# Mutating a minibinder against an RsbRD N-terminal domain protein

The target is RsbT co-antagonist protein RsbRD N-terminal domain-containing protein.

Target sequence: MSASRLVELARAYIEREQPRRREQAEARVLPVRKRLTVEGEFRLVHPGVLWEACQVWLEETQRFGHDIVNHVLQHPEAQAHLARTDEVESFRRFVAEWLARELREYIMPSCVGFMRERGIQVEQEVRILQHRAEMRIAQITKELLAKIYLAMRRASAAVS

Starting binder: MVIRDFDIFDAAFDEGERAVKNMELKDAESVEEMPEEIQRVVRKYGLTFEEADFLYEALKLDR

Predicted starting complex, target first:
């Protein structure tokens, strides 16, 4: 029952915004997909083009992640909670877990589905792509958690 | 990302912030690539690499 108010604000924002954000990401990926689906010569897919598509999903996830954190940190109700280490830790954990789920449940399935539509021999390419995406998600996670940490410091200083 | 002791980490952040107040902080993939001032903070407070990496990211963002 000890749900963090910060987490509740984040969940509500994600629920409202995620469909639109995914639509935006798909619109950006569409030109890359068209390059891979036109004519027979695109049957020879270079890893760089596949990574380019994956980067679009990662970039949109990064932007959305920053917007989620900013929404919570700028919310009037959040100020009373930002000085509480337990609630901030819950929020940091929630953000890290949200990014891990986005990678596992949205980004990687989208990238793999993209490759399989082209009949690509997938296993080694999936491992390479997953490693790169994991490294990028780890960096995004660090950025967002640092932002939250700085907000907690500011809130704690204001209370003293 | 694991901070083992927030009080120790906060002290390290305060010292790091003062030490690099007027510096441009460049990307670093290891503690050795960080400014010497930050390397001293990492050693002084016994930070793990994960903590040092997070500290450095937070210092860059605090600009």
């Amino acid at each position: 029952m000890s749900a963090s108010r910060l987490v509740e604000l984040a969940r509500a924002y994600i629920e409202r915004e995620q469909p639109r954000r995914r639509e935006q990401a798909e619109a950006r990926v569409l030109p890359v997909r068209k390059r891979l689906t036109v004519e027979g010569e695109f049957r020879l897919v270079h890893p760089g083009v596949l990574w380019e598509a994956c980067q679009v999903w990662l970039e949109e996830t990064q932007r959305f992640g920053h917007d989620i954190v900013n929404h919570v940190l700028q919310h009037p109700e959040a100020q009373a909670h930002l000085a509480r280490t337990d609630e901030v830790e819950s929020f940091r954990r929630f953000v890290a877990e949200w990014l891990a789920r986005e990678l596992r449940e949205y980004i990687m399935p989208s990238c793999v589905g993209f490759m399989r539509e082209r009949g690509i021999q997938v296993e080694q390419e999936v491992r390479i792509l997953q490693h790169r995406a994991e490294m990028r998600i780890a960096q995004i996670t660090k950025e967002l958690l640092a932002k939250i940490y700085l907000a907690m410091r500011r809130a704690s200083a204001a209370v003293s | 990302m694991v901070i083992r002791d927030f009080d120790i980490f906060d002290a390290a952040f305060d010292e790091g912030e003062r030490a690099v107040k007027n510096m441009e902080l460049k990307d670093a993939e290891s503690v050795e690539e960080m400014p010497e001032e930050i390397q001293r903070v990492v050693r002084k407070y016994g930070l793990t690499f994960e903590e040092a990496d997070f500290l450095y990211e937070a210092l860059k963002l605090d600009r």

All structures and binding effects here are computed predictions; none has been measured.

## The surface around target Tyr149

The first mutant is Phe9Gly, with the starting binder as the reference. Phe9, in binder helix 1, rests against target Tyr149. Predicted affinity falls sharply. The mutant cannot be placed reliably on the target, probably because glycine both removes the ring and loosens the helix.

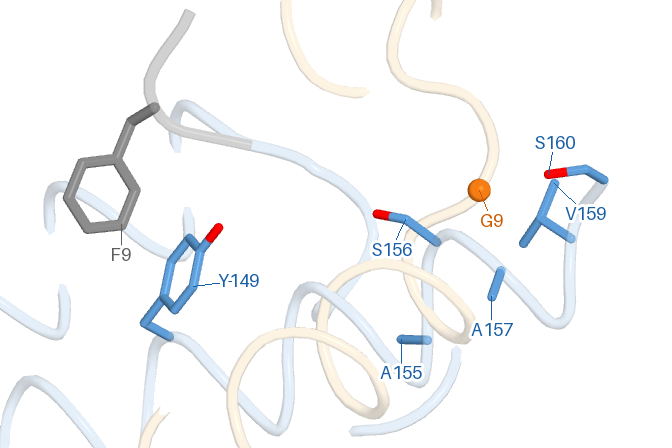
Phe9Gly overlaid on the reference pose, with the old side chain gray, the new residue orange and target residues, including Tyr149, blue. Each close-up shows one of several predicted models, with close polar atoms joined by dashes; the text goes by what most predictions agree on, which may be fewer bonds.

Ala58Val changes a helix 3 residue that only grazes target Ala146, Tyr149 and Leu150. The prediction is that this mutant may well bind more tightly, and it becomes the reference. Valine sits against all three residues, apparently filling space that alanine leaves open. Among other shifts, binder Asp62 gains a salt bridge to target Arg154, and binder Asp10 settles against target Arg153.

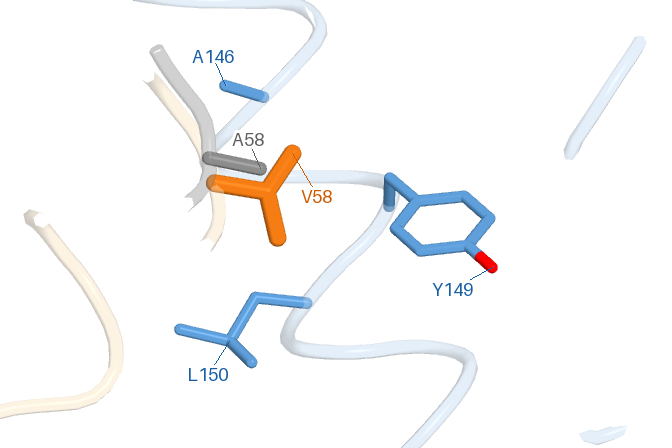
Ala58Val beside target Ala146, Tyr149 and Leu150.

Phe13Val + Val58Leu + Asp62Glu replaces that valine, the ring lying on target Tyr149 and Arg153, and the aspartate touching target Leu150 and Arg154. The computed binding outlook is strongly negative. Val13 reaches only Tyr149, Glu62 makes no salt bridge, and Leu58 keeps valine's partners. Reduced coverage at position 13 is a plausible cause, though the three effects cannot be separated.

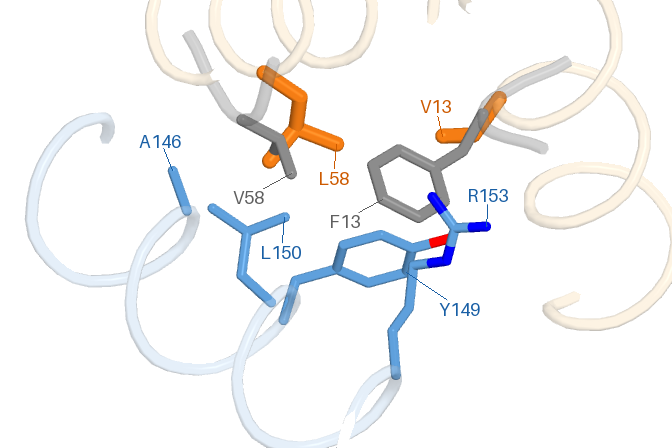
Val58Leu and Phe13Val with target Ala146, Tyr149, Leu150 and Arg153.

Phe6Ala + Phe13Asp changes two rings in helix 1: Phe6 contacts target Glu89 and Arg92, and Phe13 contacts target Tyr149 and Arg153. Of the two designs, the reference is the better predicted binder by far. No dependable bound arrangement emerges. Aspartate could in principle pair with Arg153, but it probably cannot replace a broad aromatic surface.

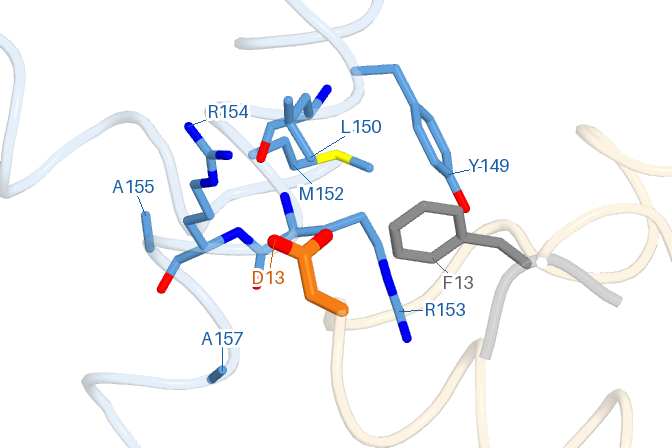
Phe13Asp overlaid on the reference pose near target Tyr149, Leu150 and Arg153.

Phe13Tyr + Val58Glu alters two neighbours of target Tyr149, with Val58 also touching target Ala146 and Leu150. With these mutations, modelled affinity drops steeply, and the binder's position becomes uncertain. Burying a glutamate in a nonpolar patch is the likelier problem, although tyrosine's added hydroxyl may contribute.

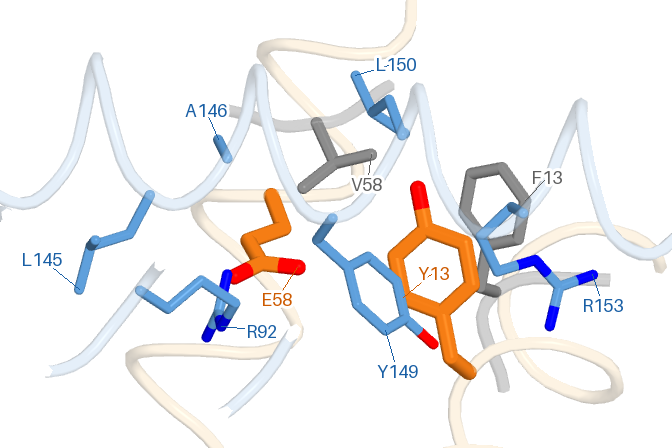
Val58Glu and Phe13Tyr among target Ala146, Tyr149, Leu150 and Arg153.

## The flanks near target Arg92 and Lys147

In Phe6Met + Leu61Thr + Arg63Gln, the outgoing Phe6 touches target Glu89 and Arg92, Leu61 touches target Ala146 and Lys147, and Arg63 has no lasting partner. Together the mutations are predicted to strengthen binding, so all three enter the reference.

Met6 only brushes target Arg92 and Tyr149, while Thr61 lies against target Leu150. Binder Glu57 gains a hydrogen bond to target Gln139 and contact with target Glu143. Helix 3 may seat better with a smaller residue at 61, but no single mutation can take the credit.

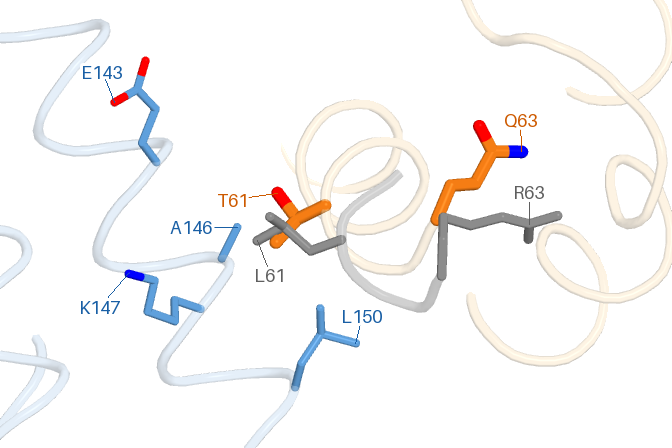
Leu61Thr and Arg63Gln, with target Glu143, Ala146, Lys147 and Leu150.

## Helix 3 along target Lys142 to Leu150

Phe13Asp + Phe54Met changes a ring on each contacting helix. Phe13 now covers target Tyr149, Leu150 and Arg153, while Phe54 covers target Leu145, Ala146 and Tyr149. Expected affinity falls far below that of the reference, with no trustworthy model of the complex. Both mutants carrying Asp13 behave this way, which casts suspicion on it without isolating it.

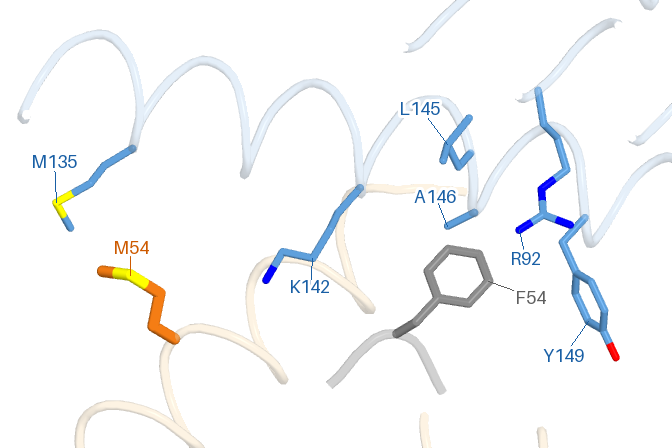
Phe54Met overlaid on the reference pose by target Leu145, Ala146 and Tyr149.

Phe9Val + Asp53Glu + Phe54Glu involves the same Phe54 patch, Phe9's contact with target Tyr149, and Asp53's salt bridge to target Lys142. By prediction, this mutant may well bind far less tightly. Its placement is too uncertain to read contacts from. A charge facing Leu145 and Ala146 would be costly to strip of water, and the smaller residue at 9 may add to the loss.

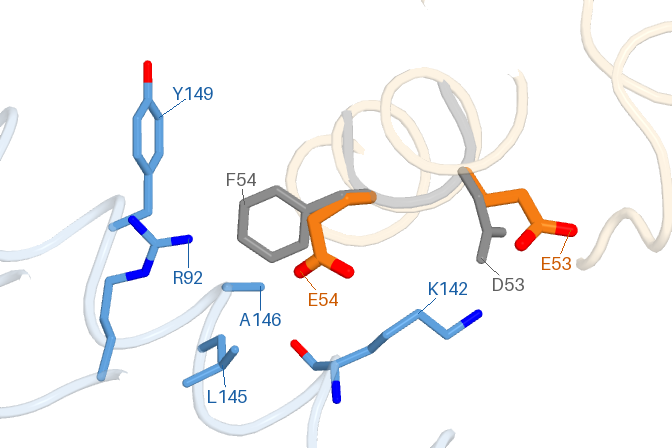
Phe54Glu and Asp53Glu overlaid on the reference pose near target Lys142, Leu145, Ala146 and Tyr149.

Asp53Glu + Glu57Asp + Asp62Ser varies three acids. Asp53 pairs with target Lys142 and Asp62 with target Arg154, while Glu57 hydrogen-bonds to target Gln139 and lies against target Lys142 and Glu143. The predicted outlook for binding is very poor. Glu53 keeps its salt bridge, Ser62 retains only a contact with target Leu150, and Asp57 scarcely reaches Lys142. One reading is that aspartate at 57 keeps the charge while giving up useful packing; it also suits a helix less well.

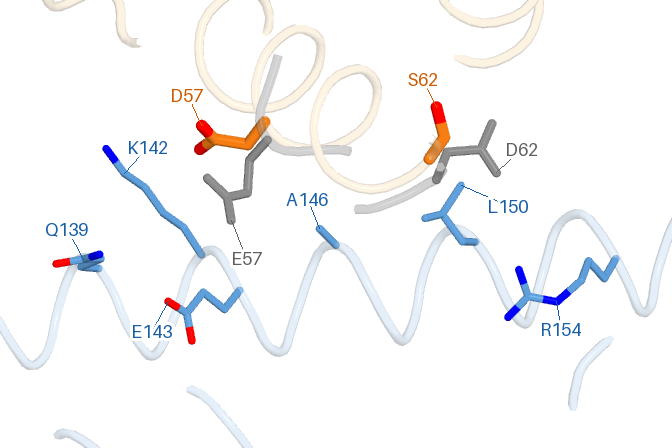
Glu57Asp and Asp62Ser with target Gln139, Lys142, Glu143, Leu150 and Arg154.

Phe13Leu + Phe54Met + Thr61Val puts other nonpolar side chains in place of two rings touching target Tyr149 and the threonine on target Leu150. Between mutant and reference, the reference is computed to be much the better binder. Leu13 loses Leu150, Met54 loses Tyr149, and Val61 keeps Leu150. Binder Asp10 also stops packing against target Arg153. This suggests that hydrophobicity alone is insufficient and that the rings' size and shape matter.

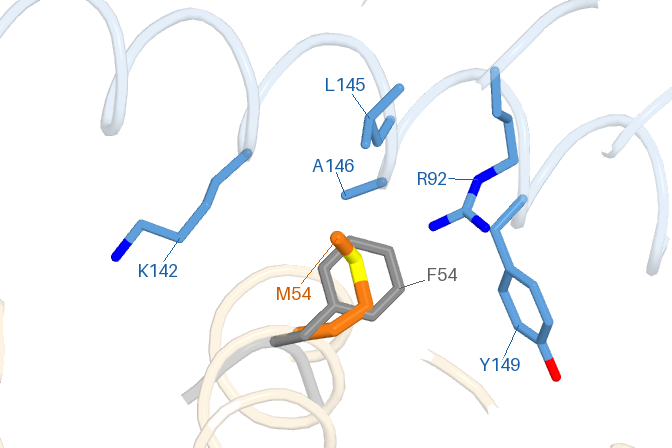
Phe54Met facing target Lys142, Leu145, Ala146 and Tyr149.

Glu57Ile + Asp62Ala returns to the glutamate beside target Gln139, Lys142 and Glu143, and the aspartate beside target Leu150 and Arg154. Here predicted affinity climbs, and the pair joins the reference.

Ile57 leans on Lys142 and Ala62 on Leu150. The Gln139 hydrogen bond and Arg154 salt bridge disappear, as does the packing of binder Asp53 on target Lys142 and binder Phe54 on target Tyr149. Isoleucine plausibly helps by removing repulsion from Glu143 while still covering the lysine's hydrocarbon stem. Exposed polar pairs are often worth little, because water competes for both partners.

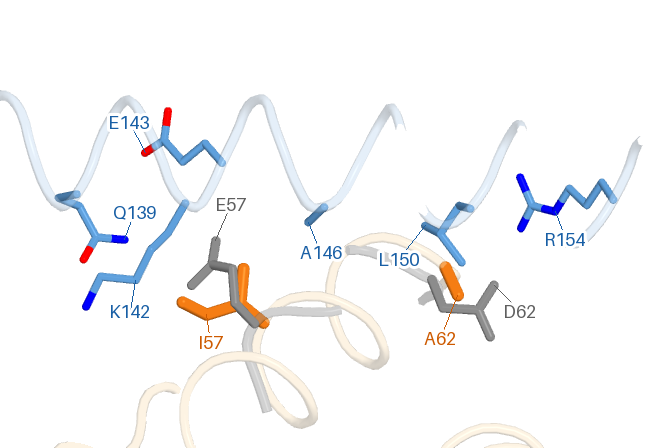
Glu57Ile and Asp62Ala with target Gln139, Lys142, Glu143, Leu150 and Arg154.

Lys60Arg changes a helix 3 residue with no persistent target contact. The mutation leaves predicted binding about as it is, and the reference keeps lysine. Arginine finds no partner either, as might be expected of a charge-preserving swap outside the contact surface.

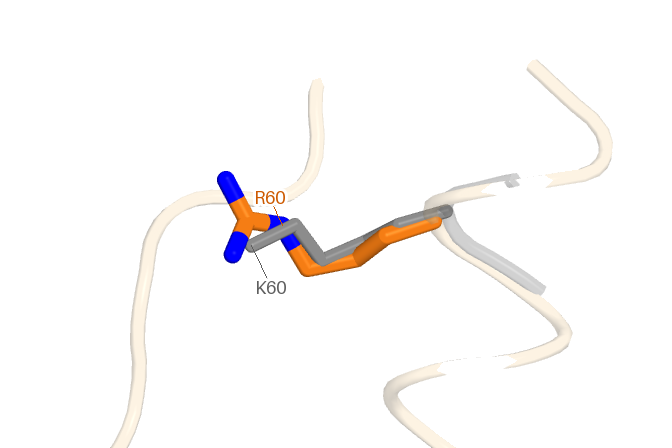
Lys60Arg, with no target residue near enough to draw.

## The aromatic patch and the surfaces beyond it

Phe9Tyr + Asp10Leu + Phe13Val changes three binder residues around target Tyr149. Both rings rest against it, while Asp10 hydrogen-bonds to it and forms a salt bridge with target Arg153. Computed affinity falls a long way, and no convincing complex results. Leucine cannot make aspartate's polar interactions and valine covers less than phenylalanine, so either could be responsible; the effect of Tyr9 alone is unknown.

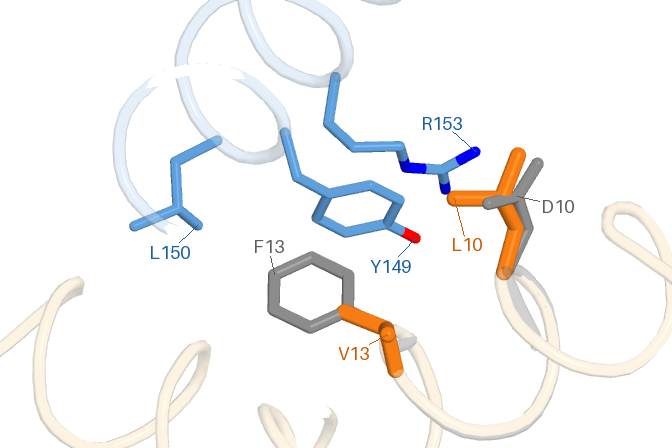
Asp10Leu and Phe13Val overlaid on the reference pose beside target Tyr149, Leu150 and Arg153.

Gly16Ala + Tyr45Lys alters positions in helices 1 and 2 that do not steadily touch the target. The modelling suggests that it may well bind about as tightly as the reference, which stays unchanged. Neither new residue engages the target, and any helix stabilization from alanine brings no evident benefit.

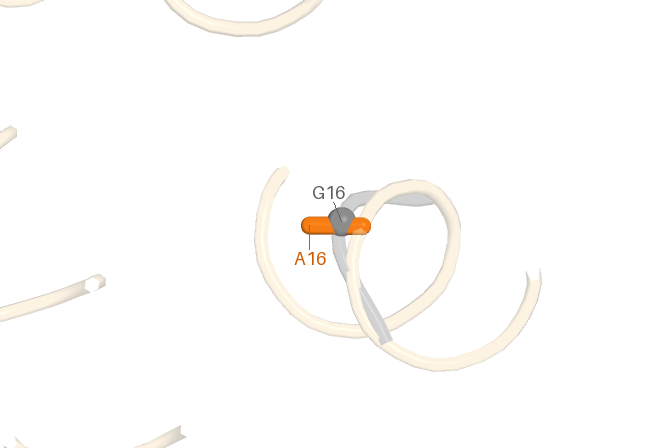
Gly16Ala, with no target residue within drawing distance.

Phe54Leu replaces only the ring that now rests on target Leu145 and Ala146. The modelled outlook for binding is strongly unfavorable. Leucine merely skims those residues and target Lys142. This mutant isolates the importance of Phe54, and the likely explanation is that leucine lacks the reach and flat surface to fill the site.

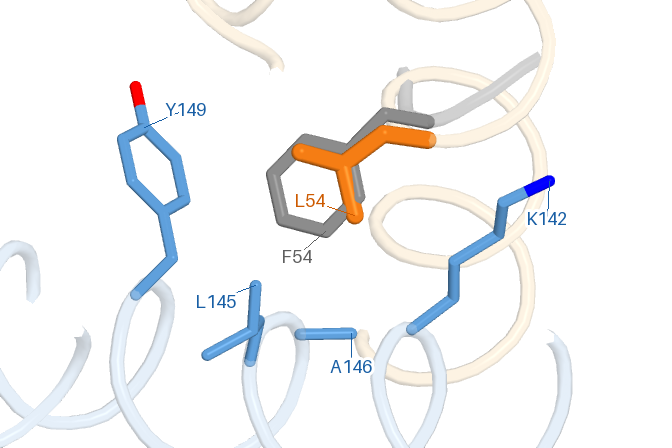
Phe54Leu next to target Lys142, Leu145, Ala146 and Tyr149.

Arg18Glu + Glu33Gln reverses a charge in helix 1 and neutralizes one in a loop, both at positions without a regular target partner. Neither mutant nor reference is clearly the better predicted binder, so the reference stands. The new side chains also stay clear of the target, which probably explains why their charges matter so little.

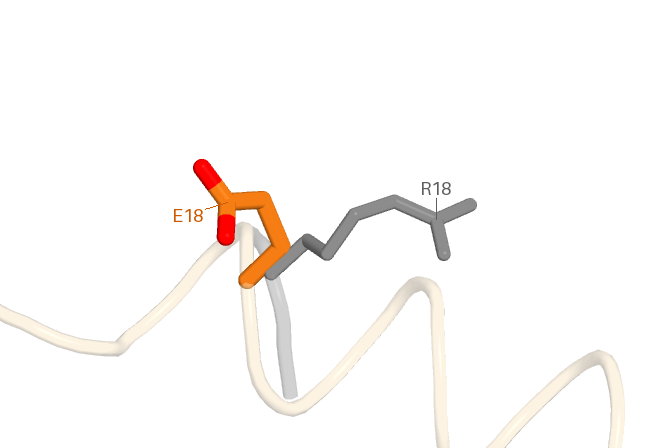
Arg18Glu, with no target residue close enough to show.

## The whole interface

The best design carries Phe6Met + Glu57Ile + Ala58Val + Leu61Thr + Asp62Ala + Arg63Gln. It is predicted to bind far better than the starting binder, and its interface is modelled with confidence.

Final binder: MVIRDMDIFDAAFDEGERAVKNMELKDAESVEEMPEEIQRVVRKYGLTFEEADFLYIVLKTAQ

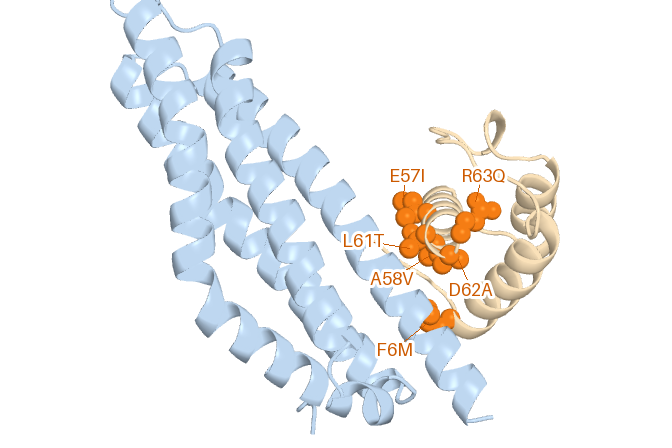
The final complex, with the target pale blue, the binder pale orange and side chains that differ from the start as orange spheres.

The predictions favor a closely fitted nonpolar surface over target Leu145, Ala146, Tyr149 and Leu150. On the binder, that means phenylalanine at 9, 13 and 54, and valine at 58. Single mutations support the choices at 9, 54 and 58, while the case for Phe13 rests on combined mutants.

Around this core, the favored design keeps binder Asp10 and Asp14 paired with target Arg153, and binder Asp53 with target Lys142, although none is tested alone. It has a nonpolar isoleucine at 57, near target Lys142 and Glu143, and small uncharged residues at 61 and 62 against target Leu150. These choices also arrive in combinations. Position 6 does not need a ring, and the swaps tried at 16, 18, 33, 45 and 60 make little difference.

The predictions argue against shrinking the three core rings, placing acids at 13, 54 or 58, and assuming that every hydrogen bond or salt bridge at the rim must be kept.